The target was a toxin-antitoxin system antitoxin subunit from Desulfobacterales, possibly a single domain of that protein.

Target sequence: MSDLIKENFQKILQSLEMIKKRFETIKTPDDFVLSNEGITLLDSISMRLQVVGELLKKIDKHDNTFLNQYPSIEWQQIMRLRDIISHHYDSIDNEIVFDICTNHITKLETAIREILN

Starting nanobody, numbered sequentially along the chain: QVQLQESGGGLVQAGGSLRLSCVASGRTDIIEMMVWFRQAPGKERKFVAAIMGSMPFYAESVKGRFTISRDNAKNTVHLQMNSLKPEDTAVYYCHSLLRGSSESYWGKGTQVTVSS

Predicted complex (target, then binder):
Amino acid sequence: MSDLIKENFQKILQSLEMIKKRFETIKTPDDFVLSNEGITLLDSISMRLQVVGELLKKIDKHDNTFLNQYPSIEWQQIMRLRDIISHHYDSIDNEIVFDICTNHITKLETAIREILN
Amino acid sequence: QVQLQESGGGLVQAGGSLRLSCVASGRTDIIEMMVWFRQAPGKERKFVAAIMGSMPFYAESVKGRFTISRDNAKNTVHLQMNSLKPEDTAVYYCHSLLRGSSESYWGKGTQVTVSS
Repeated sequence: MSDLIKENFQKILQSLEMIKKRFETIKTPDDFVLSNEGITLLDSISMRLQVVGELLKKIDKHDNTFLNQYPSIEWQQIMRLRDIISHHYDSIDNEIVFDICTNHITKLETAIREILN
Repeated sequence: QVQLQESGGGLVQAGGSLRLSCVASGRTDIIEMMVWFRQAPGKERKFVAAIMGSMPFYAESVKGRFTISRDNAKNTVHLQMNSLKPEDTAVYYCHSLLRGSSESYWGKGTQVTVSS
């Protein structure tokens, strides 16, 4: 595994840890939109998700076969998630981001830790 | 240039189940995400569930009761709705989002009515 791939996965893990920490005070999707603090958390988590997608694109551009070794993860969908968030969904971002934080972050984190091990 | 056709709506008693289908045709190769929305009378459309590849997403209000799935061979997305409540009464719309574009397409909707 090249140094570039390893470095980008380590940055992805850092971003996932930031998402988990920022999500700690959010109990329902409405918490993201009912206060200025919630809106700030939604924006900051969404930015981290965008960074994750960009880092995965750098890995794929460097070696377009590497991610295919781990087919249990939907890498292409994760890379494109930022486009969906930014282009289409002003009114549903809180529901999708909440579900990502509760149901998808841990699976991705576990897979990346196995890749790096 | 994508056409979407919903089916499977109807009248059901509270606690019952329905299975909605959305068949996509046309340029299905550029569809990035398939989404179910619902709209109750006098209300705005609300997100229900989405699927991107095999990655599902759910509104908190339906999580654990609804399951979204995809049949790639038939370009069809399903929404299995269990433990239905009167609050689930709405027109359910299938919606497609395209790769690399702000373009999106809507189906005509299918009515779901849950009686007490």

All structures and all effects on binding were computed predictions rather than measurements.

## Mutant 1: M52S

Predicted binding by the M52S mutant trailed far behind that of the parent sequence, the best design up to that point. Met52, in the binder's CDR2, had packed against target Gln77, Arg80 and Leu81, whereas serine reached only Ile84. Binder Met55 and Phe57 also lost contact with target Glu74 and His104, respectively. A small polar side chain probably could not fill the space that methionine had occupied.

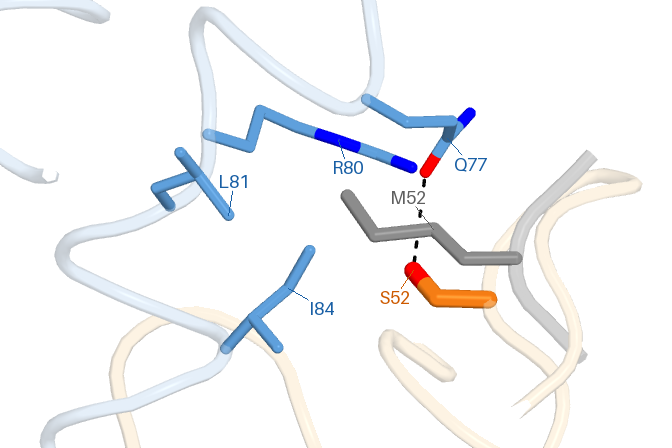
M52S with target Gln77, Arg80, Leu81 and Ile84, showing the old side chain in gray, the new one in orange and target residues in blue. Here and below, any dashes link polar atoms that lie close in one sampled model; some don't hold up in repeat predictions, and the text doesn't count them.

## Mutant 2: F57W

The binding prediction for F57W was a large loss. Phe57 in CDR2 had rested on target Ile96, Ile100 and His104, a largely nonpolar surface suited to a phenyl ring. With tryptophan, the binder could not be placed reliably on the target, suggesting that the larger ring did not fit.

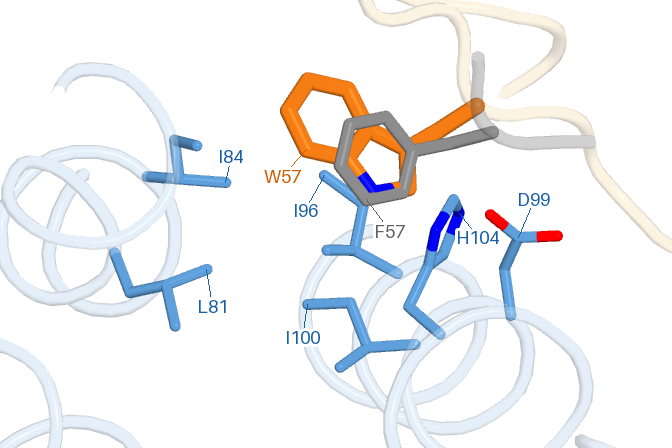
F57W with target Leu81, Ile96, Ile100 and His104.

## Mutant 3: E32W/M52I

Against the target, E32W/M52I was predicted to perform worse than the parent sequence. Glu32 in CDR1 had formed a salt bridge with target Arg80 and touched Ile84; tryptophan lay against Asp83 and Ile84 with no charge pairing. In CDR2, Ile52 contacted target Ile84 instead of Gln77, Arg80 and Leu81, and the backbone hydrogen bond from binder Pro56 to target His104 disappeared. Either replacement could have been responsible.

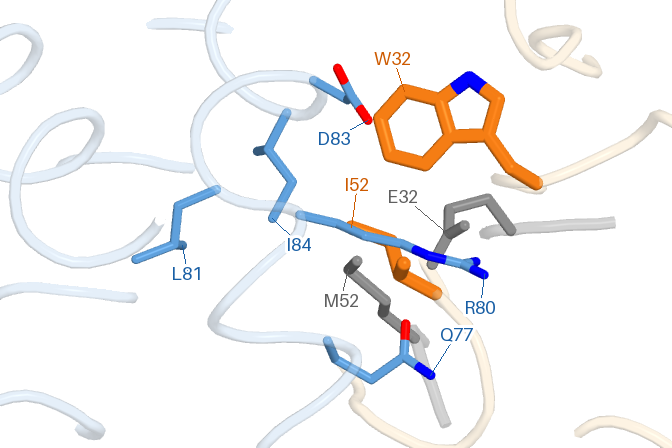
E32W/M52I with target Gln77, Arg80, Leu81, Asp83 and Ile84.

## Mutant 4: S102T

Modelled binding by S102T fell below that of the parent sequence. Ser102 in CDR3 had only grazed target His88, while threonine, with its extra methyl group, packed against His87. This added packing did not explain the decline.

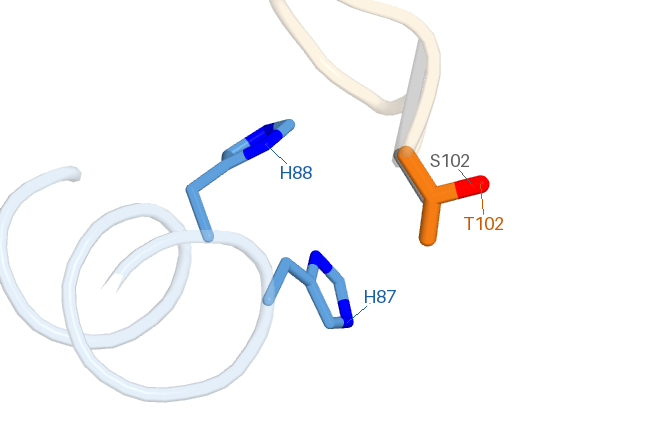
S102T with target His87 and His88.

## Mutant 5: F57R

For F57R, the computed result was a large loss of binding. The phenyl ring's packing against target Ile96, Ile100 and His104 gave way to an uncertain complex. A flexible, charged side chain was presumably a poor match for the isoleucines, even with target Asp99 nearby.

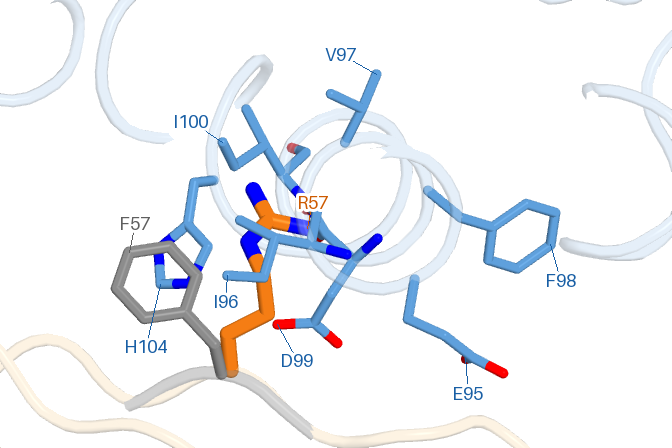
F57R laid onto the parent sequence's pose, with target Ile96, Asp99, Ile100 and His104.

## Mutant 6: Y58H

The Y58H mutant was predicted to outperform the parent sequence and was carried forward. Tyr58 in CDR2 had made a backbone hydrogen bond to target Asp99, which histidine only brushed. The salt bridge from binder Lys63 to target Asp99 was also lost, as was the backbone hydrogen bond from binder Ser101 to target His88. These losses left the improvement unexplained.

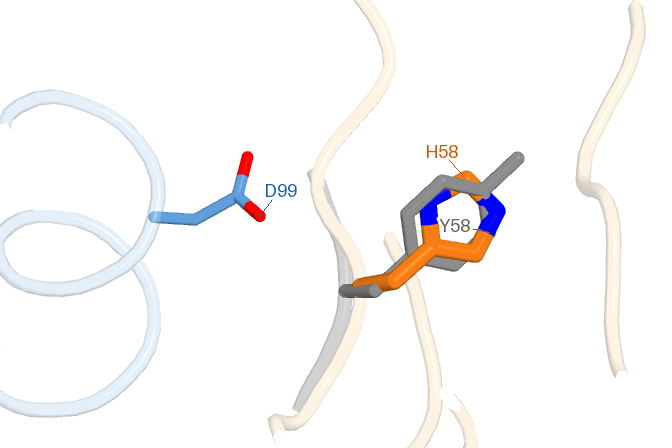
Y58H with target Asp99.

## Mutant 7: S101G

Predicted binding by S101G resembled that of the parent sequence, which was retained. In that parent, Ser101 in CDR3 hydrogen-bonded through its backbone to target His87, and glycine did the same with His88. A main-chain bond needs no side chain, which may explain why the serine was dispensable.

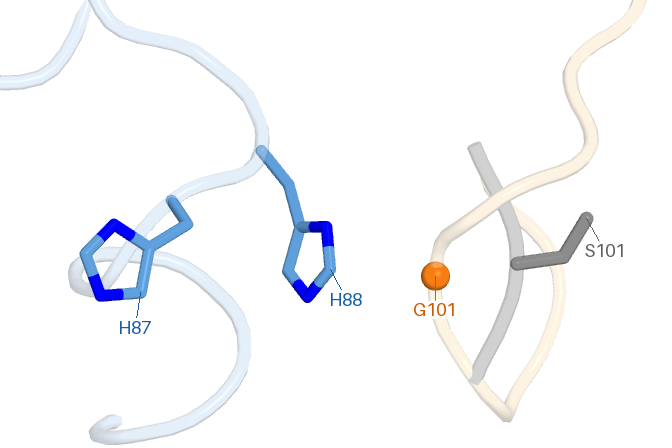
S101G with target His87 and His88.

## Mutant 8: F57P

The prediction for F57P was a steep drop in binding. Binder Phe57 now lay against target Asp99 as well as Ile96, Ile100 and His104, but the proline mutant had no dependable docking position. Proline lacks the reach of a phenyl ring and restricts the backbone, and either property could have disturbed CDR2.

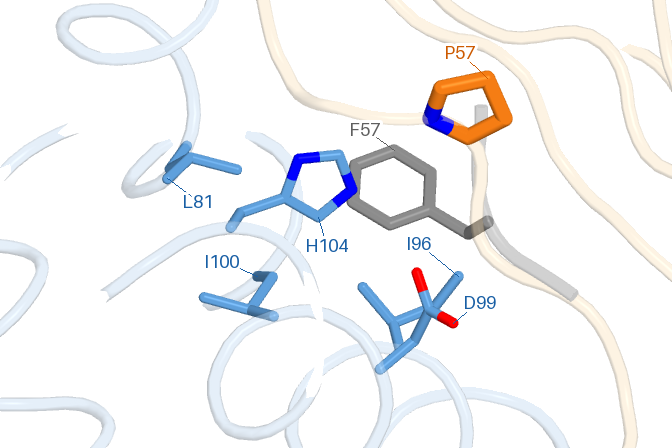
F57P laid onto the parent sequence's pose, with target Ile96, Asp99, Ile100 and His104.

## Mutant 9: F57Y

Against the target, F57Y was expected to perform far worse than the parent sequence. Tyrosine added only a hydroxyl to the ring that had packed against target Ile96, Asp99, Ile100 and His104, yet no credible binding arrangement emerged. Together with F57W, this suggested a snug site with little tolerance for extra bulk or polarity.

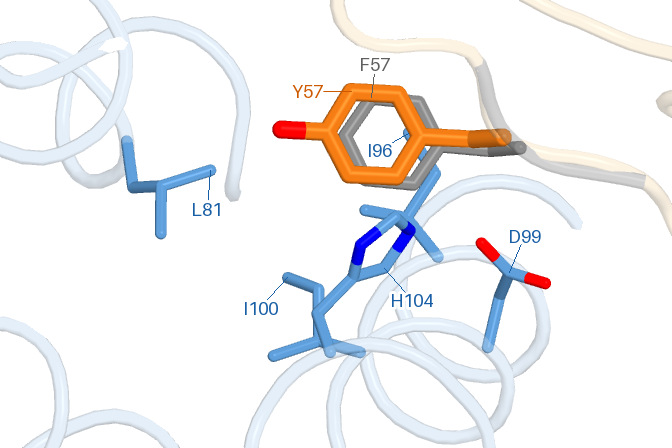
F57Y with target Leu81, Ile96, Asp99, Ile100 and His104.

## Mutant 10: M52L/A59H

Computed binding by M52L/A59H lagged far behind that of the parent sequence. In the parent's CDR2, Met52 contacted target Gln77, Leu81 and Ile84, and Ala59 sat at the edge of Glu95. The mutant could not be docked with confidence. Leucine preserved nonpolar character while histidine added considerable bulk, but their effects were not separated.

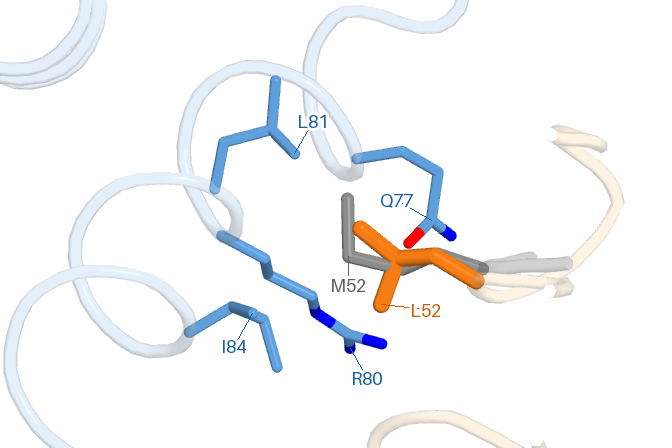
The M52L replacement with target Gln77, Arg80, Leu81 and Ile84.

## Mutant 11: P56Q/F57S

The binding forecast for P56Q/F57S was a large loss. In CDR2, the backbone of Pro56 had hydrogen-bonded to target His104, beside the patch covered by binder Phe57. The mutant's placement was too uncertain to assign contacts. Removing the phenyl ring may have been sufficient, given the earlier results at position 57, although the glutamine could also have contributed.

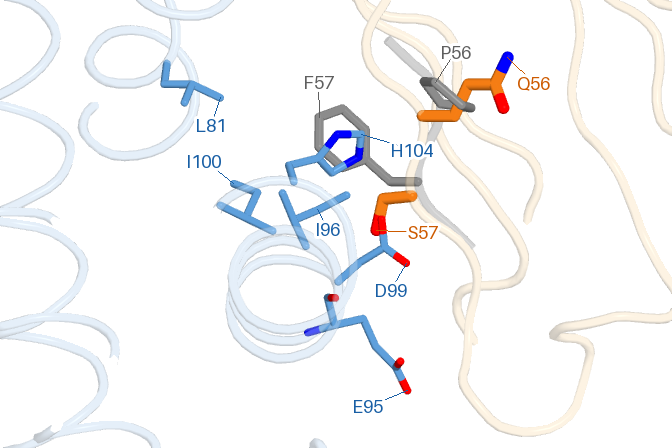
P56Q/F57S laid onto the parent sequence's pose, with target Ile96, Asp99, Ile100 and His104.

## Mutant 12: G53R

The G53R mutant was predicted to perform much worse than the parent sequence. Gly53 in CDR2 had made marginal contact with target Gln77, and arginine packed against it. However, binder Glu32, Met55 and Phe57 lost their packing against target Arg80, Glu74 and His104, respectively. The long side chain may have displaced the loop, or the loop may have needed glycine's backbone freedom.

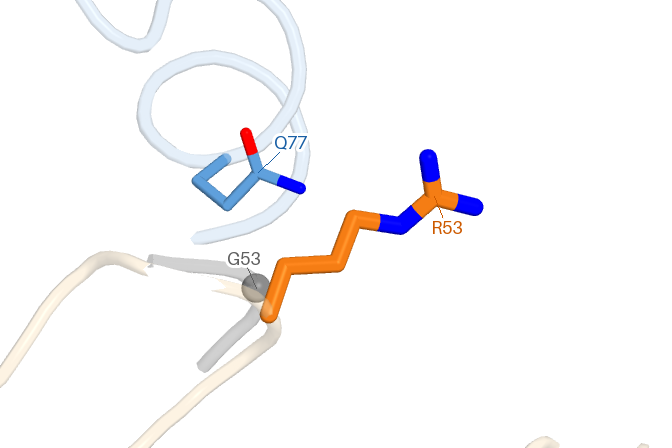
G53R with target Gln77.

## Mutant 13: L97H

Predicted binding by L97H surpassed that of the parent sequence, and the replacement was kept alongside Y58H. Both leucine and histidine at this CDR3 position packed against target Tyr89. Elsewhere, binder Met55, Phe57 and Arg99 gained packing against target Leu81, Ile84 and Arg80, respectively, while binder Ser54 lost a hydrogen bond to target Glu74. The flat imidazole ring may have suited its aromatic neighbor and allowed the loops to settle differently.

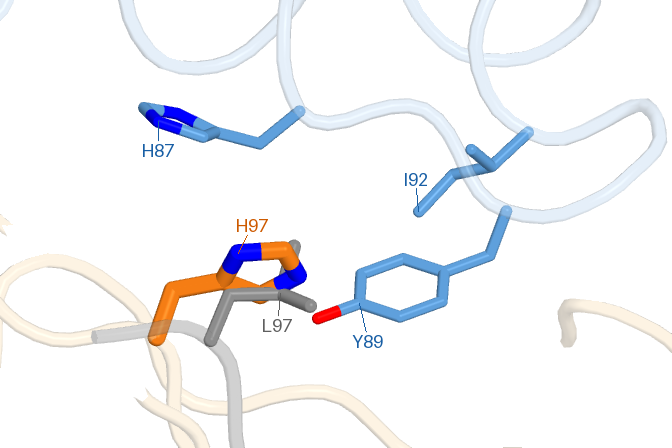
L97H with target His87, Tyr89 and Ile92.

## Mutant 14: S54A/A59S

For S54A/A59S, the binding prediction was essentially no change, and neither replacement was kept. In CDR2, Ala54 packed against target Glu74, which serine had scarcely reached, and Ser59 turned a glancing contact with target Glu95 into a hydrogen bond. Binder Phe57 lost contact with target Ile84. These small side chains were either both tolerated or offset one another.

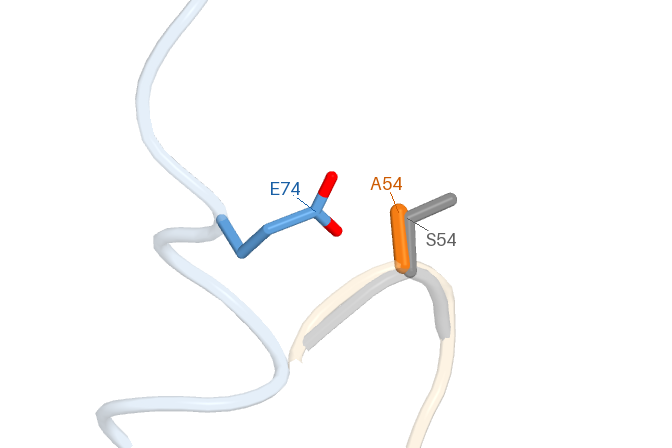
The S54A replacement with target Glu74.

## Mutant 15: M52L/S54Q

Against the target, M52L/S54Q was predicted to perform better than the parent sequence, and both CDR2 replacements were carried forward. Leu52 retained methionine's contacts with target Gln77, Leu81 and Ile84, while the longer Gln54 packed against Glu74 where serine had hardly touched it. The extra packing gained with L97H disappeared. Neither replacement could be credited alone, but the tolerance of leucine here pointed to A59H as the likelier problem in mutant 10.

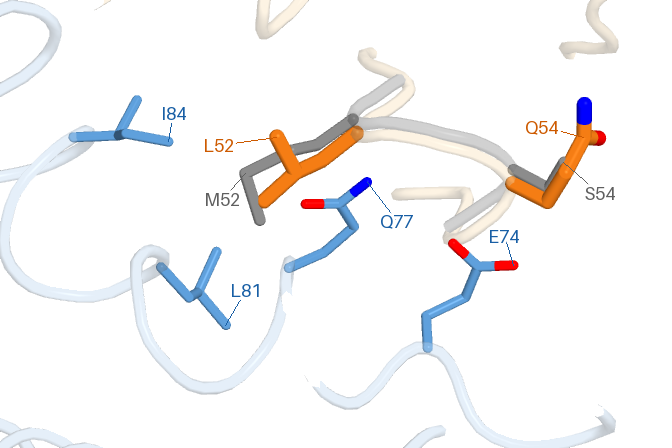
M52L/S54Q with target Glu74, Gln77, Leu81 and Ile84.

## Mutant 16: E32F

Modelled binding by E32F fell far short of that of the parent sequence. Like tryptophan before it, phenylalanine at this CDR1 position exchanged the salt bridge to target Arg80 for packing against Asp83, while still touching Ile84. Binder Leu52 and Phe57 both lost target Leu81, and binder His97 lost target His88. This single replacement suggested that an aromatic ring could not stand in for the charge pairing.

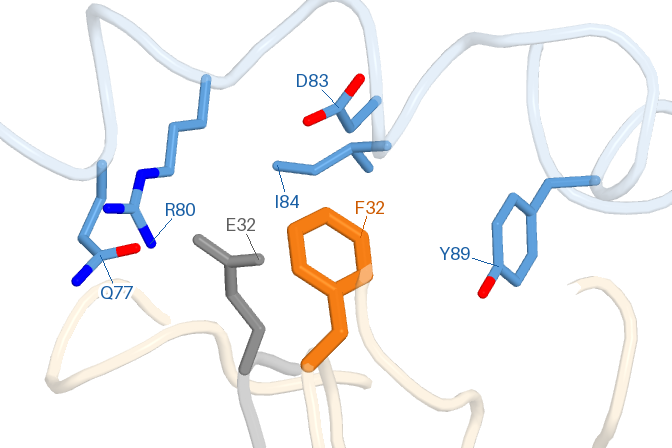
E32F with target Arg80, Asp83 and Ile84.

## Mutant 17: P56V/S96K

The computed outcome for P56V/S96K was a large loss of binding. In CDR2, valine lacked proline's backbone hydrogen bond to target His104 and only skimmed that residue and Asp99. In CDR3, Ser96 had lightly touched target Tyr89, whereas lysine found no stable partner. Binder Glu32 also lost its packing against target Arg80 and Ile84. Proline may have held CDR2 in shape, but the lysine's role remained unresolved.

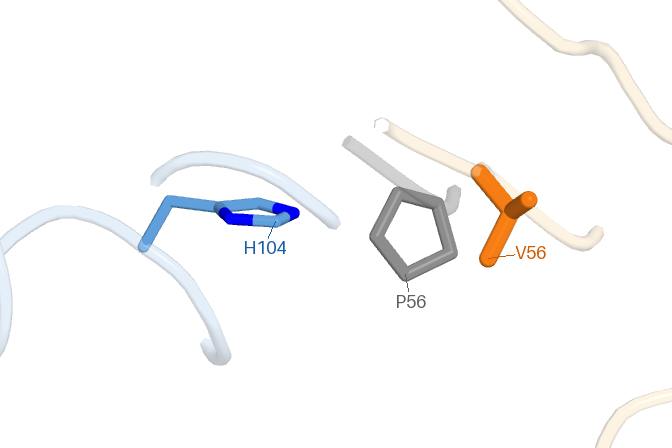
The P56V replacement with target His104.

## Mutant 18: M55L

The M55L mutant was predicted to perform on par with the parent sequence and was not adopted. Leucine at this CDR2 position preserved methionine's contacts with target Glu74 and His104 but not Ile78, and binder Glu32 lost its packing against target Arg80. A nonpolar side chain of similar size appeared to be adequate.

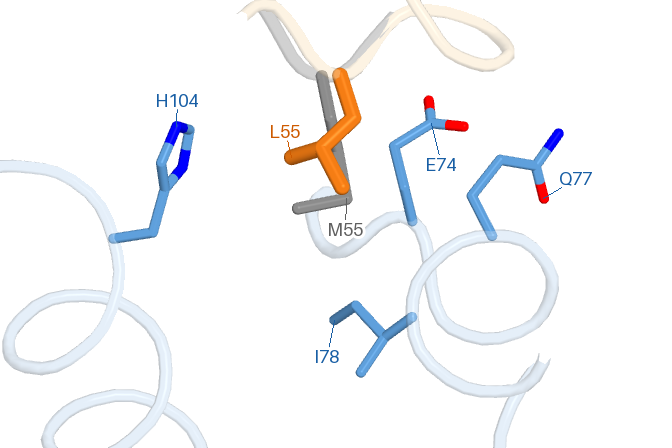
M55L with target Glu74, Ile78 and His104.

## Mutant 19: Q54K/H97L

Predicted binding by Q54K/H97L trailed that of the parent sequence. Despite its opposite charge, Lys54 in CDR2 made only slight contact with target Glu74, against which glutamine had packed. In CDR3, His97 had contacted target Ile84 and His88, while leucine kept only His88. Binder Met33 also lost target Tyr89. The decline agreed with the earlier benefit of L97H, although a contribution from the lysine could not be excluded.

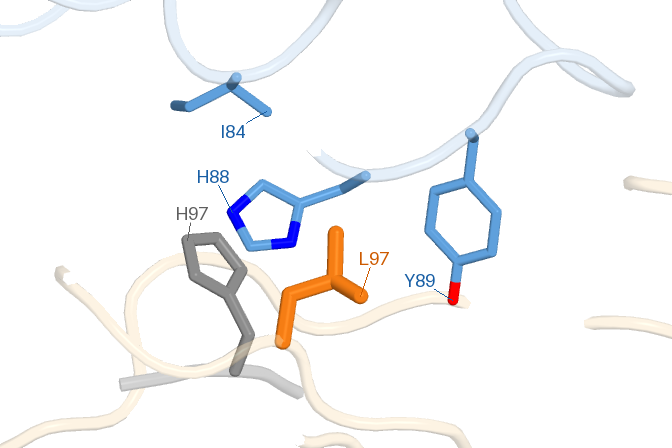
The H97L replacement with target Ile84, His88 and Tyr89.

## Final design and target preferences

The best design was mutant 15, which carried M52L/S54Q/Y58H/L97H. Its predicted binding was far better than that of the starting nanobody, and its interface was modelled with confidence.

Final sequence: QVQLQESGGGLVQAGGSLRLSCVASGRTDIIEMMVWFRQAPGKERKFVAAILGQMPFHAESVKGRFTISRDNAKNTVHLQMNSLKPEDTAVYYCHSHLRGSSESYWGKGTQVTVSS

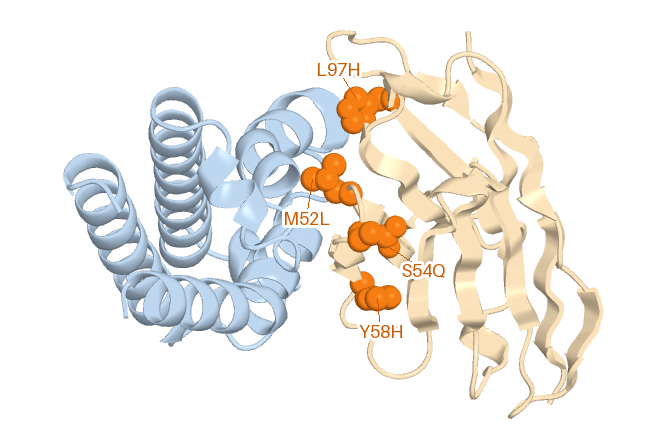
The final complex, with the target in pale blue, the binder in pale orange and side chains that differ from the start as orange spheres.

The predictions favored a closely fitted CDR2 on the target's helical surface. Binder Phe57, against target Leu81, Ile96, Ile100 and His104, tolerated none of the replacements tried, even tyrosine. Position 52 suited methionine or leucine against target Gln77, Leu81 and Ile84, and position 55 accepted the same pair near target Glu74 and His104. Binder Gly53 and Pro56 were best left in place, although proline was only replaced in double mutants. Glutamine at 54, against target Glu74, was favored together with Leu52, and histidine was preferred to tyrosine at 58 for reasons the contacts did not reveal.

Outside CDR2, the predictions favored an acidic residue at binder position 32 to pair with target Arg80, and histidine at 97 beside target Ile84 and His88. Binder Met33, Val35 and His95 met target Tyr89, and framework Phe37 and Phe47 covered target Ile92, but none of these positions was varied.

The predictions argued against serine at binder position 52, arginine at 53, aromatic rings at 32, threonine at 102 and, less certainly, a bulky residue at 59. New contacts alone were a poor guide, since several unfavorable mutants gained them while giving up the salt bridge to target Arg80 or the packing of CDR2.